Mutating an antibody against a Mor transcription activator domain

The target was a Mor transcription activator domain-containing protein from Bacteroidota.

Target sequence: MATNQTLLNKRNQALFNEYAEMWGKQGMREDLIFEKLSEKYFLCRDTVYRIILKQSKTSKNHEDESGN

Starting antibody Fv, numbered sequentially along each chain: VH: EVQLVESGGGLVQPGGSLRLSCAASGYTFDDYKIHWVRQAPGKGLEWIGGILAASGLTIFSPKFKGRFTISADTSKNTAYLQMNSLRAEDTAVYYCARSDYLNYLDYWGQGTLVTVSS VL: DIQMTQSPSSLSASVGDRVTITCRASSSSYISYLHWYQQKPGKAPKLLIYSNTNLQSGVPSRFSGSRSGTDFTLTISSLQPEDFATYYCQQYSSGFTFGQGTKVEIK

A model of the two together, with the target as the first chain:
């Protein structure tokens, strides 16, 4: 069902927004950022980074309903 | 092979501006960060700032925040360091280097010399 | 913020010597991992060791890294002519912090 994918997308966007705030705006130590995100979302650090990259690329692509 | 090539260095007057480029090849540019590090003649290494190429998110050493900006053009696999209000103490070789989240710099460019002098 | 103090600042050694370079952190509570770079005159730094002990691809096994508390050590077990260079340690806290460097010269 679309509900599962929608919740996953919301989680991934929330994770990225936290990373952007902590790293991009506040300049927090990345080891602390990844510790916090890994604990909060129950994900290993590699997965956290992959989500950050995915959200960065998704927002950049600007996909729409035209069938892209 | 991973390759980073800096360009844009040269002689500039105090108060001037200069934009450095870091052209990347041999890897997926969007998967990594680019950091700028400089080295004044006879001195050690000094971190300036970095960018997560895919997102455009940047961080800076407090020393450089406000005078220098970092950007990336992922369509050209290139990061940029814009330096404004240059001073004599900004004379250095400027390197770009690659990292991921493990916070070490695994590949470096050859460096480009910036000289700030009247 | 965490400061890294390298010692010695310079040394002279002969080919075949065992060389040890130490990088000391001002506090152990903020450092998980330390990294080592080699820089030859006129060249960019090159990663040697990452995360205390791991050799970067292509780095000879005569290089090794270790940690004891706040002391991090780079060892060259048998110095070779190509090893004359300046060595830097690096950690990450609120950004990249490098030690001041250790210059290794041939005697």
């Amino acid at each position: 069902m679309a509900t599962n994918q929608t919740l996953l997308n919301k989680r991934n966007q929330a994770l990225f927004n936290e990373y952007a705030e902590m790293w991009g705006k506040q300049g927090m130590r990345e080891d602390l950022i990844f510790e916090k995100l890994s604990e909060k979302y129950f994900l290993c650090r590699d997965t956290v980074y992959r989500i950050i990259l995915k959200q960065s690329k998704t927002s950049k692509n600007h996909e729409d309903e035209s069938g892209n | 092979e991973v390759q980073l090539v800096e360009s844009g260095g040269g002689l500039v007057q105090p108060g001037g501006s200069l934009r450095l480029s870091c052209a990347a090849s041999g890897y997926t540019f969007d998967d990594y960060k680019i950091h700028w590090v400089r080295q004044a003649p006879g001195k050690g290494l000094e971190w300036i700032g970095g960018i997560l190429a895919a997102s455009g998110l940047t961080i800076f050493s407090p020393k450089f925040k406000g005078r220098f900006t970092i950007s990336a053009d992922t369509s050209k696999n290139t990061a940029y360091l814009q330096m404004n209000s240059l001073r004599a103490e900004d004379t250095a070789v400027y390197y770009c280097a690659r990292s991921d989240y493990l916070n070490y710099l695994d590949y470096w460019g050859q460096g480009t010399l910036v000289t700030v002098s009247s | 913020d965490i400061q890294m103090t390298q010692s010695p600042s310079s040394l002279s050694a002969s080919v075949g010597d065992r060389v040890t370079i130490t990088c000391r952190a001002s506090s152990s509570s903020y450092i998980s991992y330390l990294h080592w770079y080699q820089q030859k005159p006129g060249k960019a730094p090159k990663l040697l060791i990452y995360s205390n002990t791991n050799l970067q691809s292509g780095v000879p096994s005569r290089f090794s890294g270790s940690r004891s508390g706040t002391d991090f050590t780079l060892t060259i077990s048998s110095l070779q002519p190509e090893d004359f260079a300046t060595y830097y340690c690096q950690q990450y806290s609120s950004g990249f912090t490098f030690g001041q460097g250790t210059k290794v010269e041939i005697k």

Every structure and binding effect described here was computed, and none was measured.

1. With heavy Leu52 to Ile and heavy Tyr101 to Val, the binder was predicted to bind less tightly. Leu52 had rested against the target's Trp23, while Tyr101, in CDR-H3, had lain against the target's Phe34, Arg45, Asp46 and Tyr49 and hydrogen-bonded to Asp46. The mutant could not be placed reliably, though valine plausibly fell short of the ring's reach. The start remained the working design.

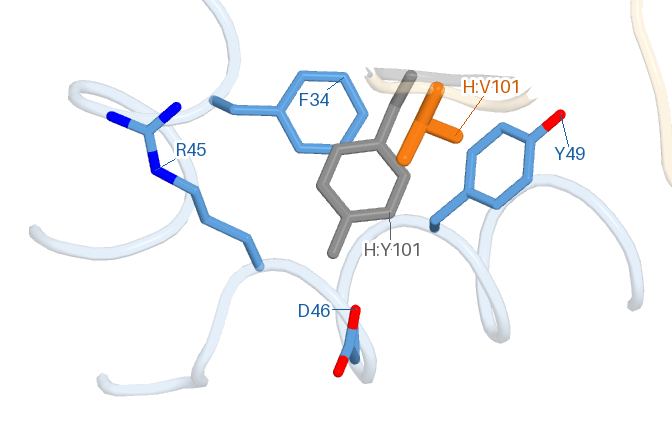
Heavy Tyr101 to Val, overlaid on the earlier pose near target Phe34, Arg45, Asp46 and Tyr49, with the old side chain gray, the new one orange and target residues blue. Throughout, dashed lines are the polar contacts of just the one model drawn; the description keeps to bonds found in a majority of the models.

2. Next came heavy Asp31 to Leu with light Tyr30 to Glu. The pair hurt predicted binding. Leu31 kept a backbone hydrogen bond to the target's Tyr49 but gave up the contact with its Leu53 and, being uncharged, the salt bridge to its Lys57. Light Glu30 only grazed target Arg29, which the tyrosine had packed against and hydrogen-bonded through the backbone. Either loss could have mattered.

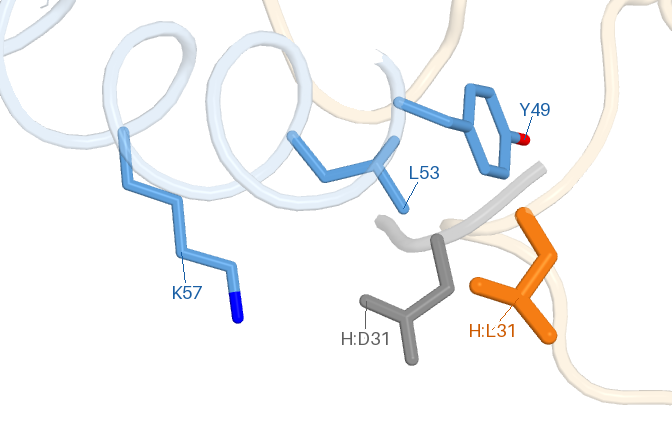
Heavy Asp31 to Leu, with target Tyr49, Leu53 and Lys57.

3. For heavy Tyr32 to Trp with light Ser93 to Glu, the model returned essentially unaltered binding. Both rings at heavy 32 merely brushed the target's Tyr49. Light Glu93 lay against target Arg29 as serine had, forming no salt bridge despite the opposite charges. Neither mutation was kept.

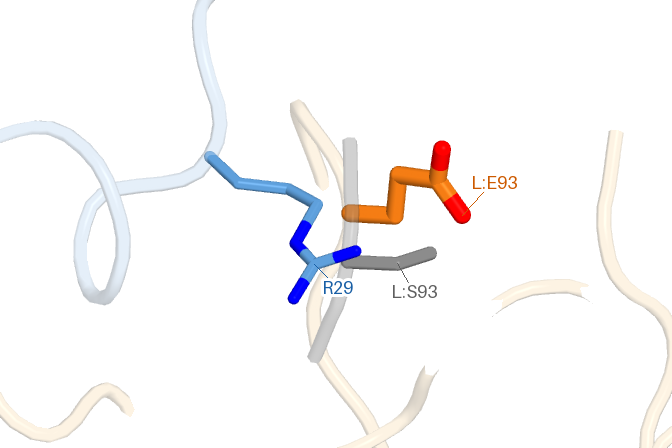
Light Ser93 to Glu, beside target Arg29.

4. Relative to the working design, heavy Leu57 to Glu, heavy Ile59 to Tyr and light Ser93 to Asp probably bound far worse. No dependable pose emerged. Leu57, in CDR-H2, had covered the target's Phe16, Tyr19, Ala20 and Trp23, with Ile59 also on Trp23 and light Ser93 on Arg29. Putting a carboxylate on that hydrophobic patch was a likely cost, though not tested alone.

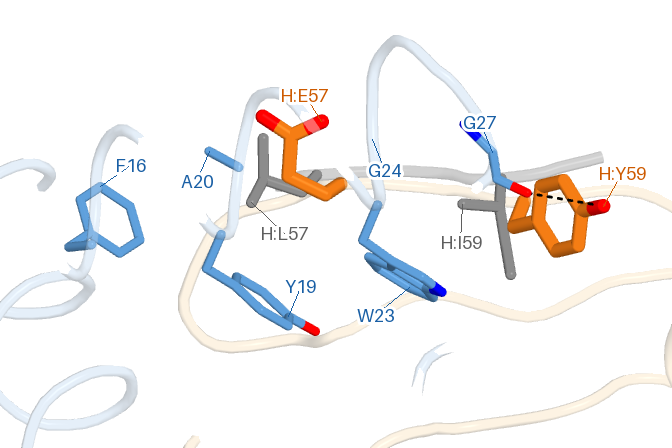
Heavy Leu57 to Glu and Ile59 to Tyr, with target Phe16, Tyr19, Ala20 and Trp23.

5. Heavy Lys33 to His and heavy Tyr101 to Phe modified the binder, and its predicted affinity rose sharply. His33 preserved the hydrogen bond to target Tyr19 and the contact with Trp23, but not lysine's salt bridge to Glu30. The pose shifted. Phe101 left the target's Arg45 and Asp46 and settled among its Tyr19, Glu30, Phe34, Tyr49, Ile52 and Leu53. Losing the hydroxyl may have let the ring enter this largely hydrophobic pocket. Both mutations joined the working design.

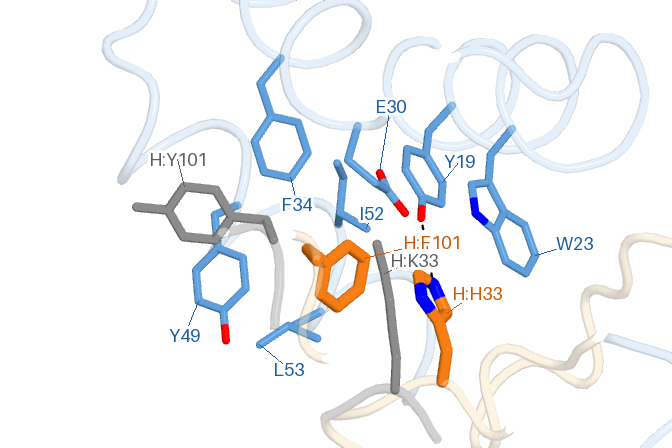
Heavy Tyr101 to Phe and Lys33 to His, with target Tyr19, Trp23, Glu30, Phe34, Tyr49, Ile52 and Leu53.

6. The binder was altered by heavy Asn103 to Asp, and its modelled grip tightened. Like asparagine, Asp103 lay against the target's Arg29 and Glu30 and hydrogen-bonded to the Glu30 backbone. The new charge may have suited Arg29, but it also came close to the target's negative Asp31, so the contacts did not clearly explain the gain. Asp103 was carried forward.

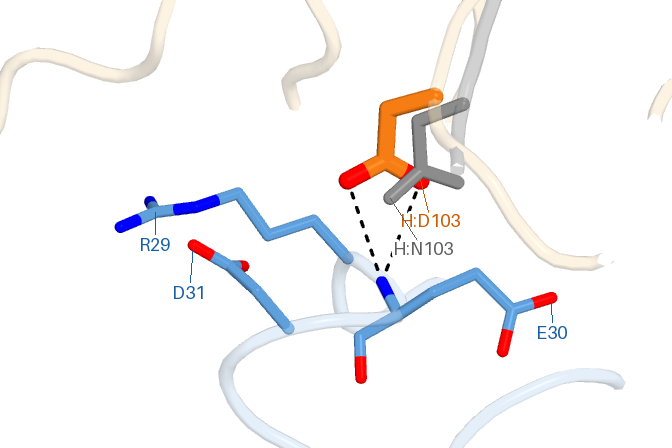
Heavy Asn103 to Asp, with target Arg29, Glu30 and Asp31.

7. With heavy Leu52 to Asp, heavy Asp103 to Tyr and light Ile31 to Thr, predicted binding became much weaker. The model settled on no convincing arrangement. Leu52 had by then been resting on target Ser56, and light Ile31 had only skimmed Arg29. Replacing the favorable Asp103 with a bulky ring was one possible cause, and adding charge at heavy 52 another.

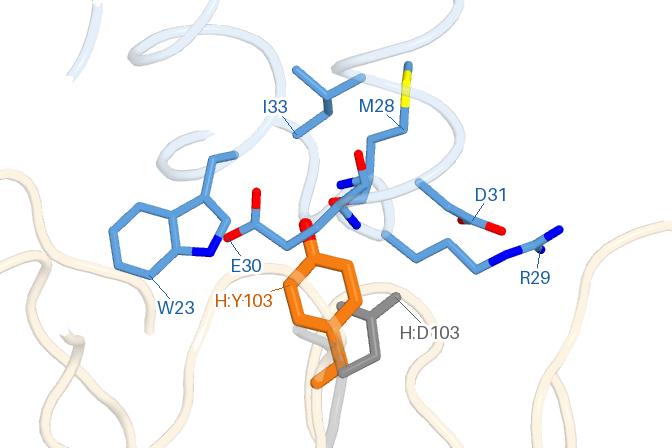
Heavy Asp103 to Tyr, overlaid on the earlier pose near target Arg29, Glu30 and Asp31.

8. Then came heavy Phe101 to Tyr with light Tyr30 to Gly. They badly hurt predicted binding. Tyr101 regained its hydrogen bond to target Asp46 and kept Phe34 and Tyr49, but lost the target's Tyr19, Glu30, Ile52 and Leu53. Light Gly30 made a backbone hydrogen bond to target Arg29, which tyrosine had been barely reaching. The pattern suggested that filling the pocket was worth more than the hydroxyl's bond.

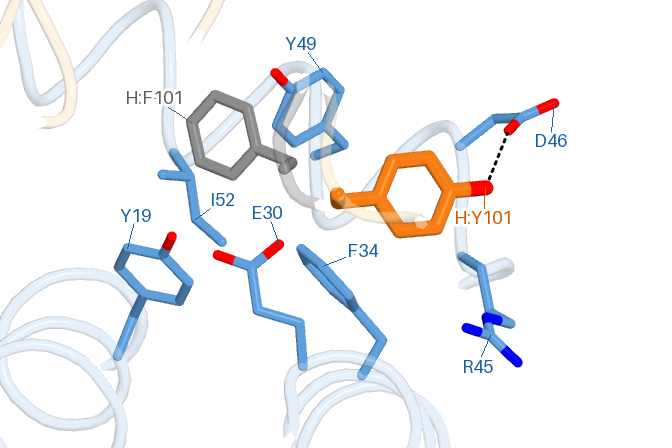
Heavy Phe101 to Tyr, with target Tyr19, Glu30, Phe34, Asp46, Tyr49 and Ile52.

9. For heavy Ala54 to Gly, Ile59 to Tyr and Leu102 to Asn, the model indicated improved binding. Isoleucine had touched the target's Trp23 and Gly24; Tyr59 stretched along Trp23 through Gly27 and hydrogen-bonded to the Gln26 backbone. Gly54 eased away from target Ser56 and Lys57, while Asn102, like leucine, scarcely met Glu30. Heavy His33 also gained a hydrogen bond to target Glu30, and light Tyr92 one to the Gly27 backbone. Tyr59 seemed the likeliest contributor, but the three were tested, and kept, together.

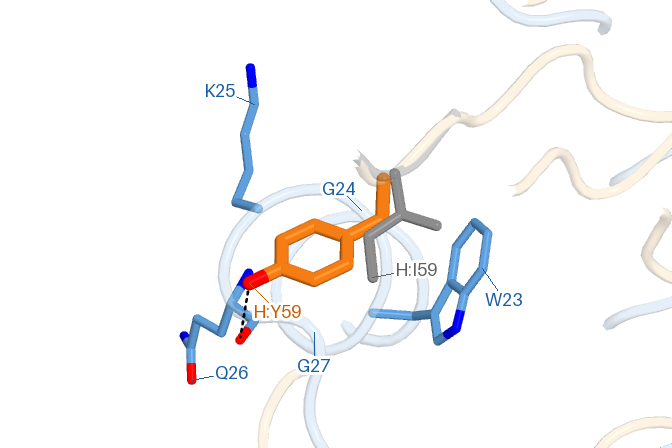
Heavy Ile59 to Tyr, along target Trp23 through Gly27.

10. Compared with that working design, heavy Asp30 to Glu, heavy Leu52 to Glu and light Ser94 to Arg probably bound much worse. The old residues had made only glancing contacts: Asp30 with target Lys57, Leu52 with Tyr19, Trp23 and Ser56, and Ser94 with Gln26 and Gly27. Without a trustworthy pose the cause stayed open, although an acid again sat at heavy 52, this time near aromatic rings.

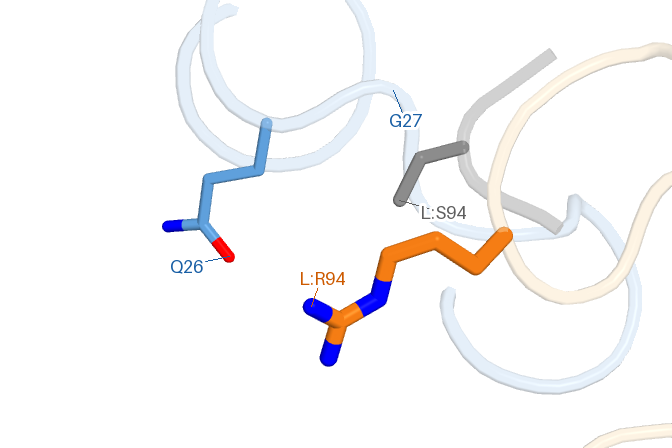
Light Ser94 to Arg, overlaid on the earlier pose near target Gln26 and Gly27.

11. Heavy Tyr59 to Met, heavy Phe101 to Val and light Ile31 to Val were introduced, and expected affinity fell steeply. Met59 lost the target's Lys25 and Gln26, including the backbone hydrogen bond. Val101 reached only Phe34 and Tyr49 in the target's pocket, and light Val31 lost a faint contact with Arg29. Both heavy positions appeared to need more reach.

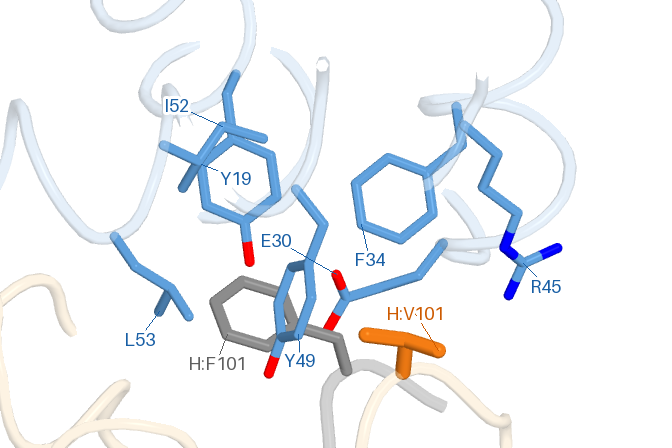
Heavy Phe101 to Val, with target Tyr19, Glu30, Phe34, Tyr49, Ile52 and Leu53.

12. The binder was changed by heavy Ala53 to Thr and light Ser94 to Gly, and its predicted grip stayed about as it was. Heavy 53 had no lasting target contact either way, and light 94 remained at the fringe near target Gly27. Heavy Tyr59 lost its hydrogen bond to target Gln26, hinting that this bond was dispensable. The working design stood.

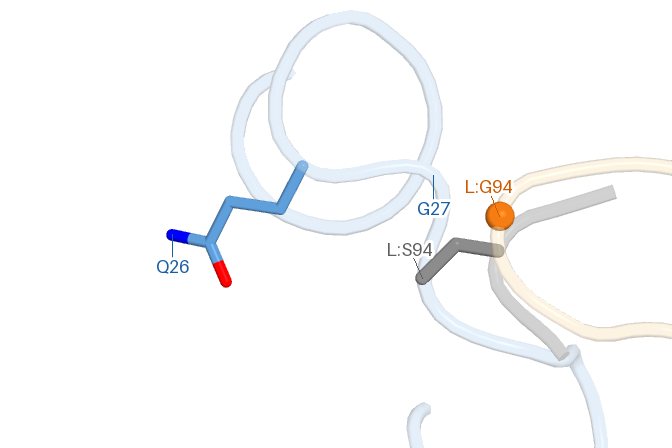
Light Ser94 to Gly, near target Gln26 and Gly27.

13. With heavy Asp100 to Val alone, the binder was predicted to bind far less tightly. Aspartate had only grazed the target's Tyr49, and valine made no stable contact. Elsewhere, heavy Leu57 traded target Phe16 for Gly24. Such small changes did not explain so large a drop; perhaps Asp100 helped shape the loop presenting Phe101.

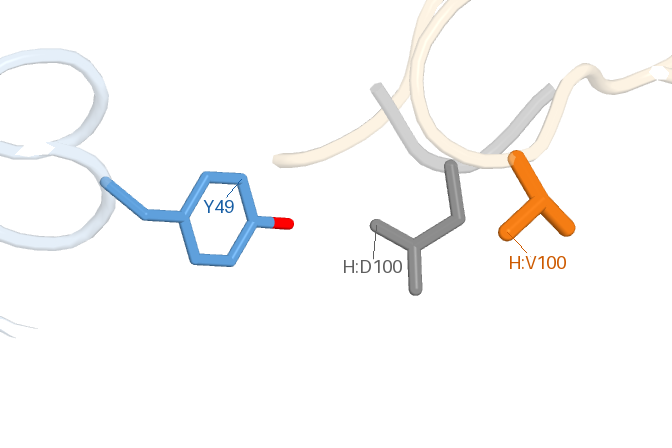
Heavy Asp100 to Val, near target Tyr49.

14. The next mutant carried heavy Gly54 to Ser, Phe101 to Ile and Asn102 to His. Together they greatly hurt computed binding. Ser54 gained a hydrogen bond to target Ser56, and His102 lost a marginal contact with Glu30. Ile101, like valine before it, reached only the target's Phe34 and Tyr49. Hydrophobicity alone apparently could not replace a flat ring spanning the pocket.

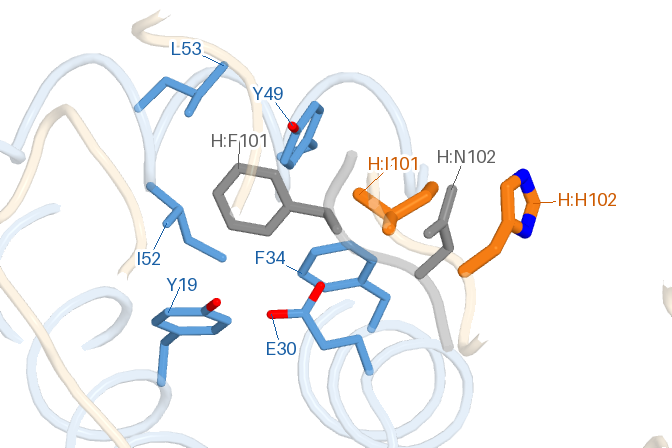
Heavy Phe101 to Ile and Asn102 to His, with target Tyr19, Glu30, Phe34, Tyr49, Ile52 and Leu53.

15. For heavy Leu57 to Met, the model showed little change in binding. Methionine covered the same target residues, Phe16, Tyr19, Ala20 and Trp23, and added Gly24, while heavy Tyr59 lost Gly24 and heavy His33 lost its bond to target Glu30. The patch seemed to accept either nonpolar side chain. Leucine stayed.

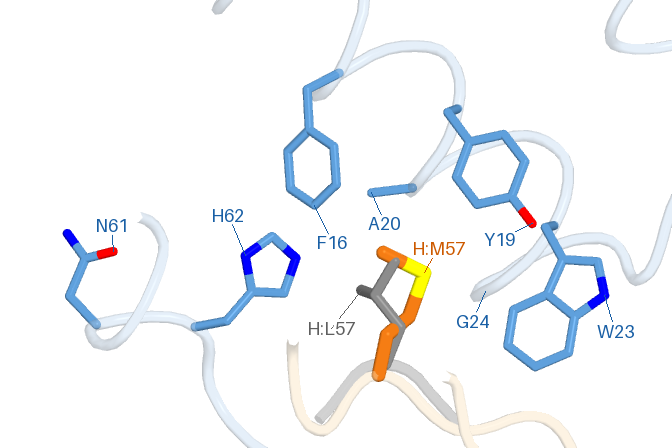
Heavy Leu57 to Met, with target Phe16, Tyr19, Ala20, Trp23 and Gly24.

16. Against the working design, heavy His33 to Ser with heavy Tyr59 to Ile probably bound far worse. Ser33 lost the hydrogen bonds to target Tyr19 and Glu30 and hardly reached Trp23. Ile59 held only Trp23, and light Tyr92 lost its hold on target Gly27. Shrinking both side chains likely left this face poorly covered.

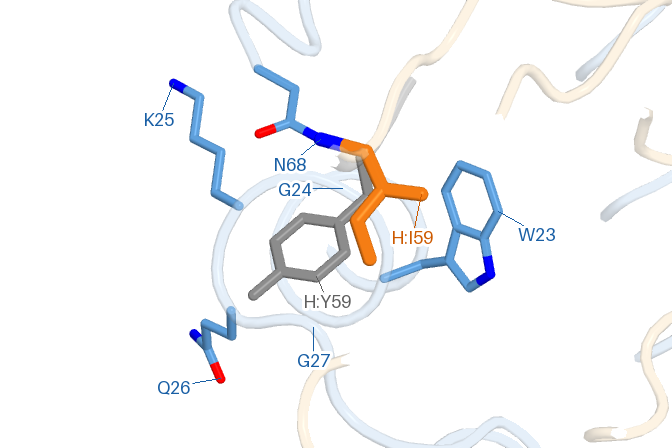
Heavy Tyr59 to Ile, beside target Trp23 through Gly27.

17. Heavy Leu52 to Tyr and light Gly95 to Leu were introduced, and predicted affinity dropped sharply. Tyr52 pressed against the target's Tyr19, Trp23, Ile52 and Ser56 and hydrogen-bonded to Ser56, much more than leucine had managed. Yet its heavy-chain neighbors Ser55, Leu57 and Tyr59 each lost contact with a target residue, and light Leu95 lost glycine's faint touch on target Gly27. Either larger side chain may have crowded its surroundings.

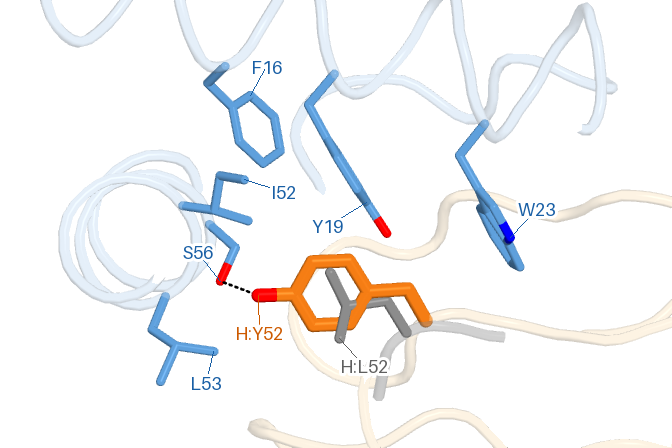
Heavy Leu52 to Tyr, with target Tyr19, Trp23, Ile52 and Ser56.

The best design was the ninth mutant, predicted to bind far better than the start. It carried heavy Lys33 to His, Ala54 to Gly, Ile59 to Tyr, Tyr101 to Phe, Leu102 to Asn and Asn103 to Asp, with the light chain unchanged.

Final sequence: VH: EVQLVESGGGLVQPGGSLRLSCAASGYTFDDYHIHWVRQAPGKGLEWIGGILAGSGLTYFSPKFKGRFTISADTSKNTAYLQMNSLRAEDTAVYYCARSDFNDYLDYWGQGTLVTVSS VL: DIQMTQSPSSLSASVGDRVTITCRASSSSYISYLHWYQQKPGKAPKLLIYSNTNLQSGVPSRFSGSRSGTDFTLTISSLQPEDFATYYCQQYSSGFTFGQGTKVEIK

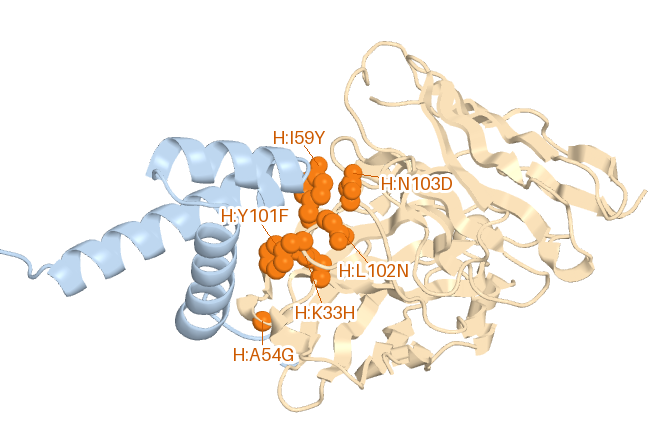
The final complex, with the target pale blue, the binder pale orange and side chains differing from the start as orange spheres.

The predictions favored phenylalanine at heavy 101, filling the target pocket lined by Tyr19, Phe34, Tyr49, Ile52 and Leu53. They favored leucine or methionine at heavy 57 over the target's Phe16, Ala20 and Trp23, and tyrosine at heavy 59 along its Trp23 to Gly27 stretch. Around that core, heavy His33 hydrogen-bonded to target Tyr19 and Glu30, heavy Asp31 paired with target Lys57, and heavy Asp103 and light Tyr92 lay against target Arg29. Heavy Asp100 mattered despite its slight contact.

The predictions disfavored valine at heavy 100. On the less certain evidence of combined mutations, they also argued against tyrosine, valine or isoleucine at heavy 101, serine at heavy 33, glutamate at heavy 57, and replacing heavy Leu52, even when the replacement made more contacts.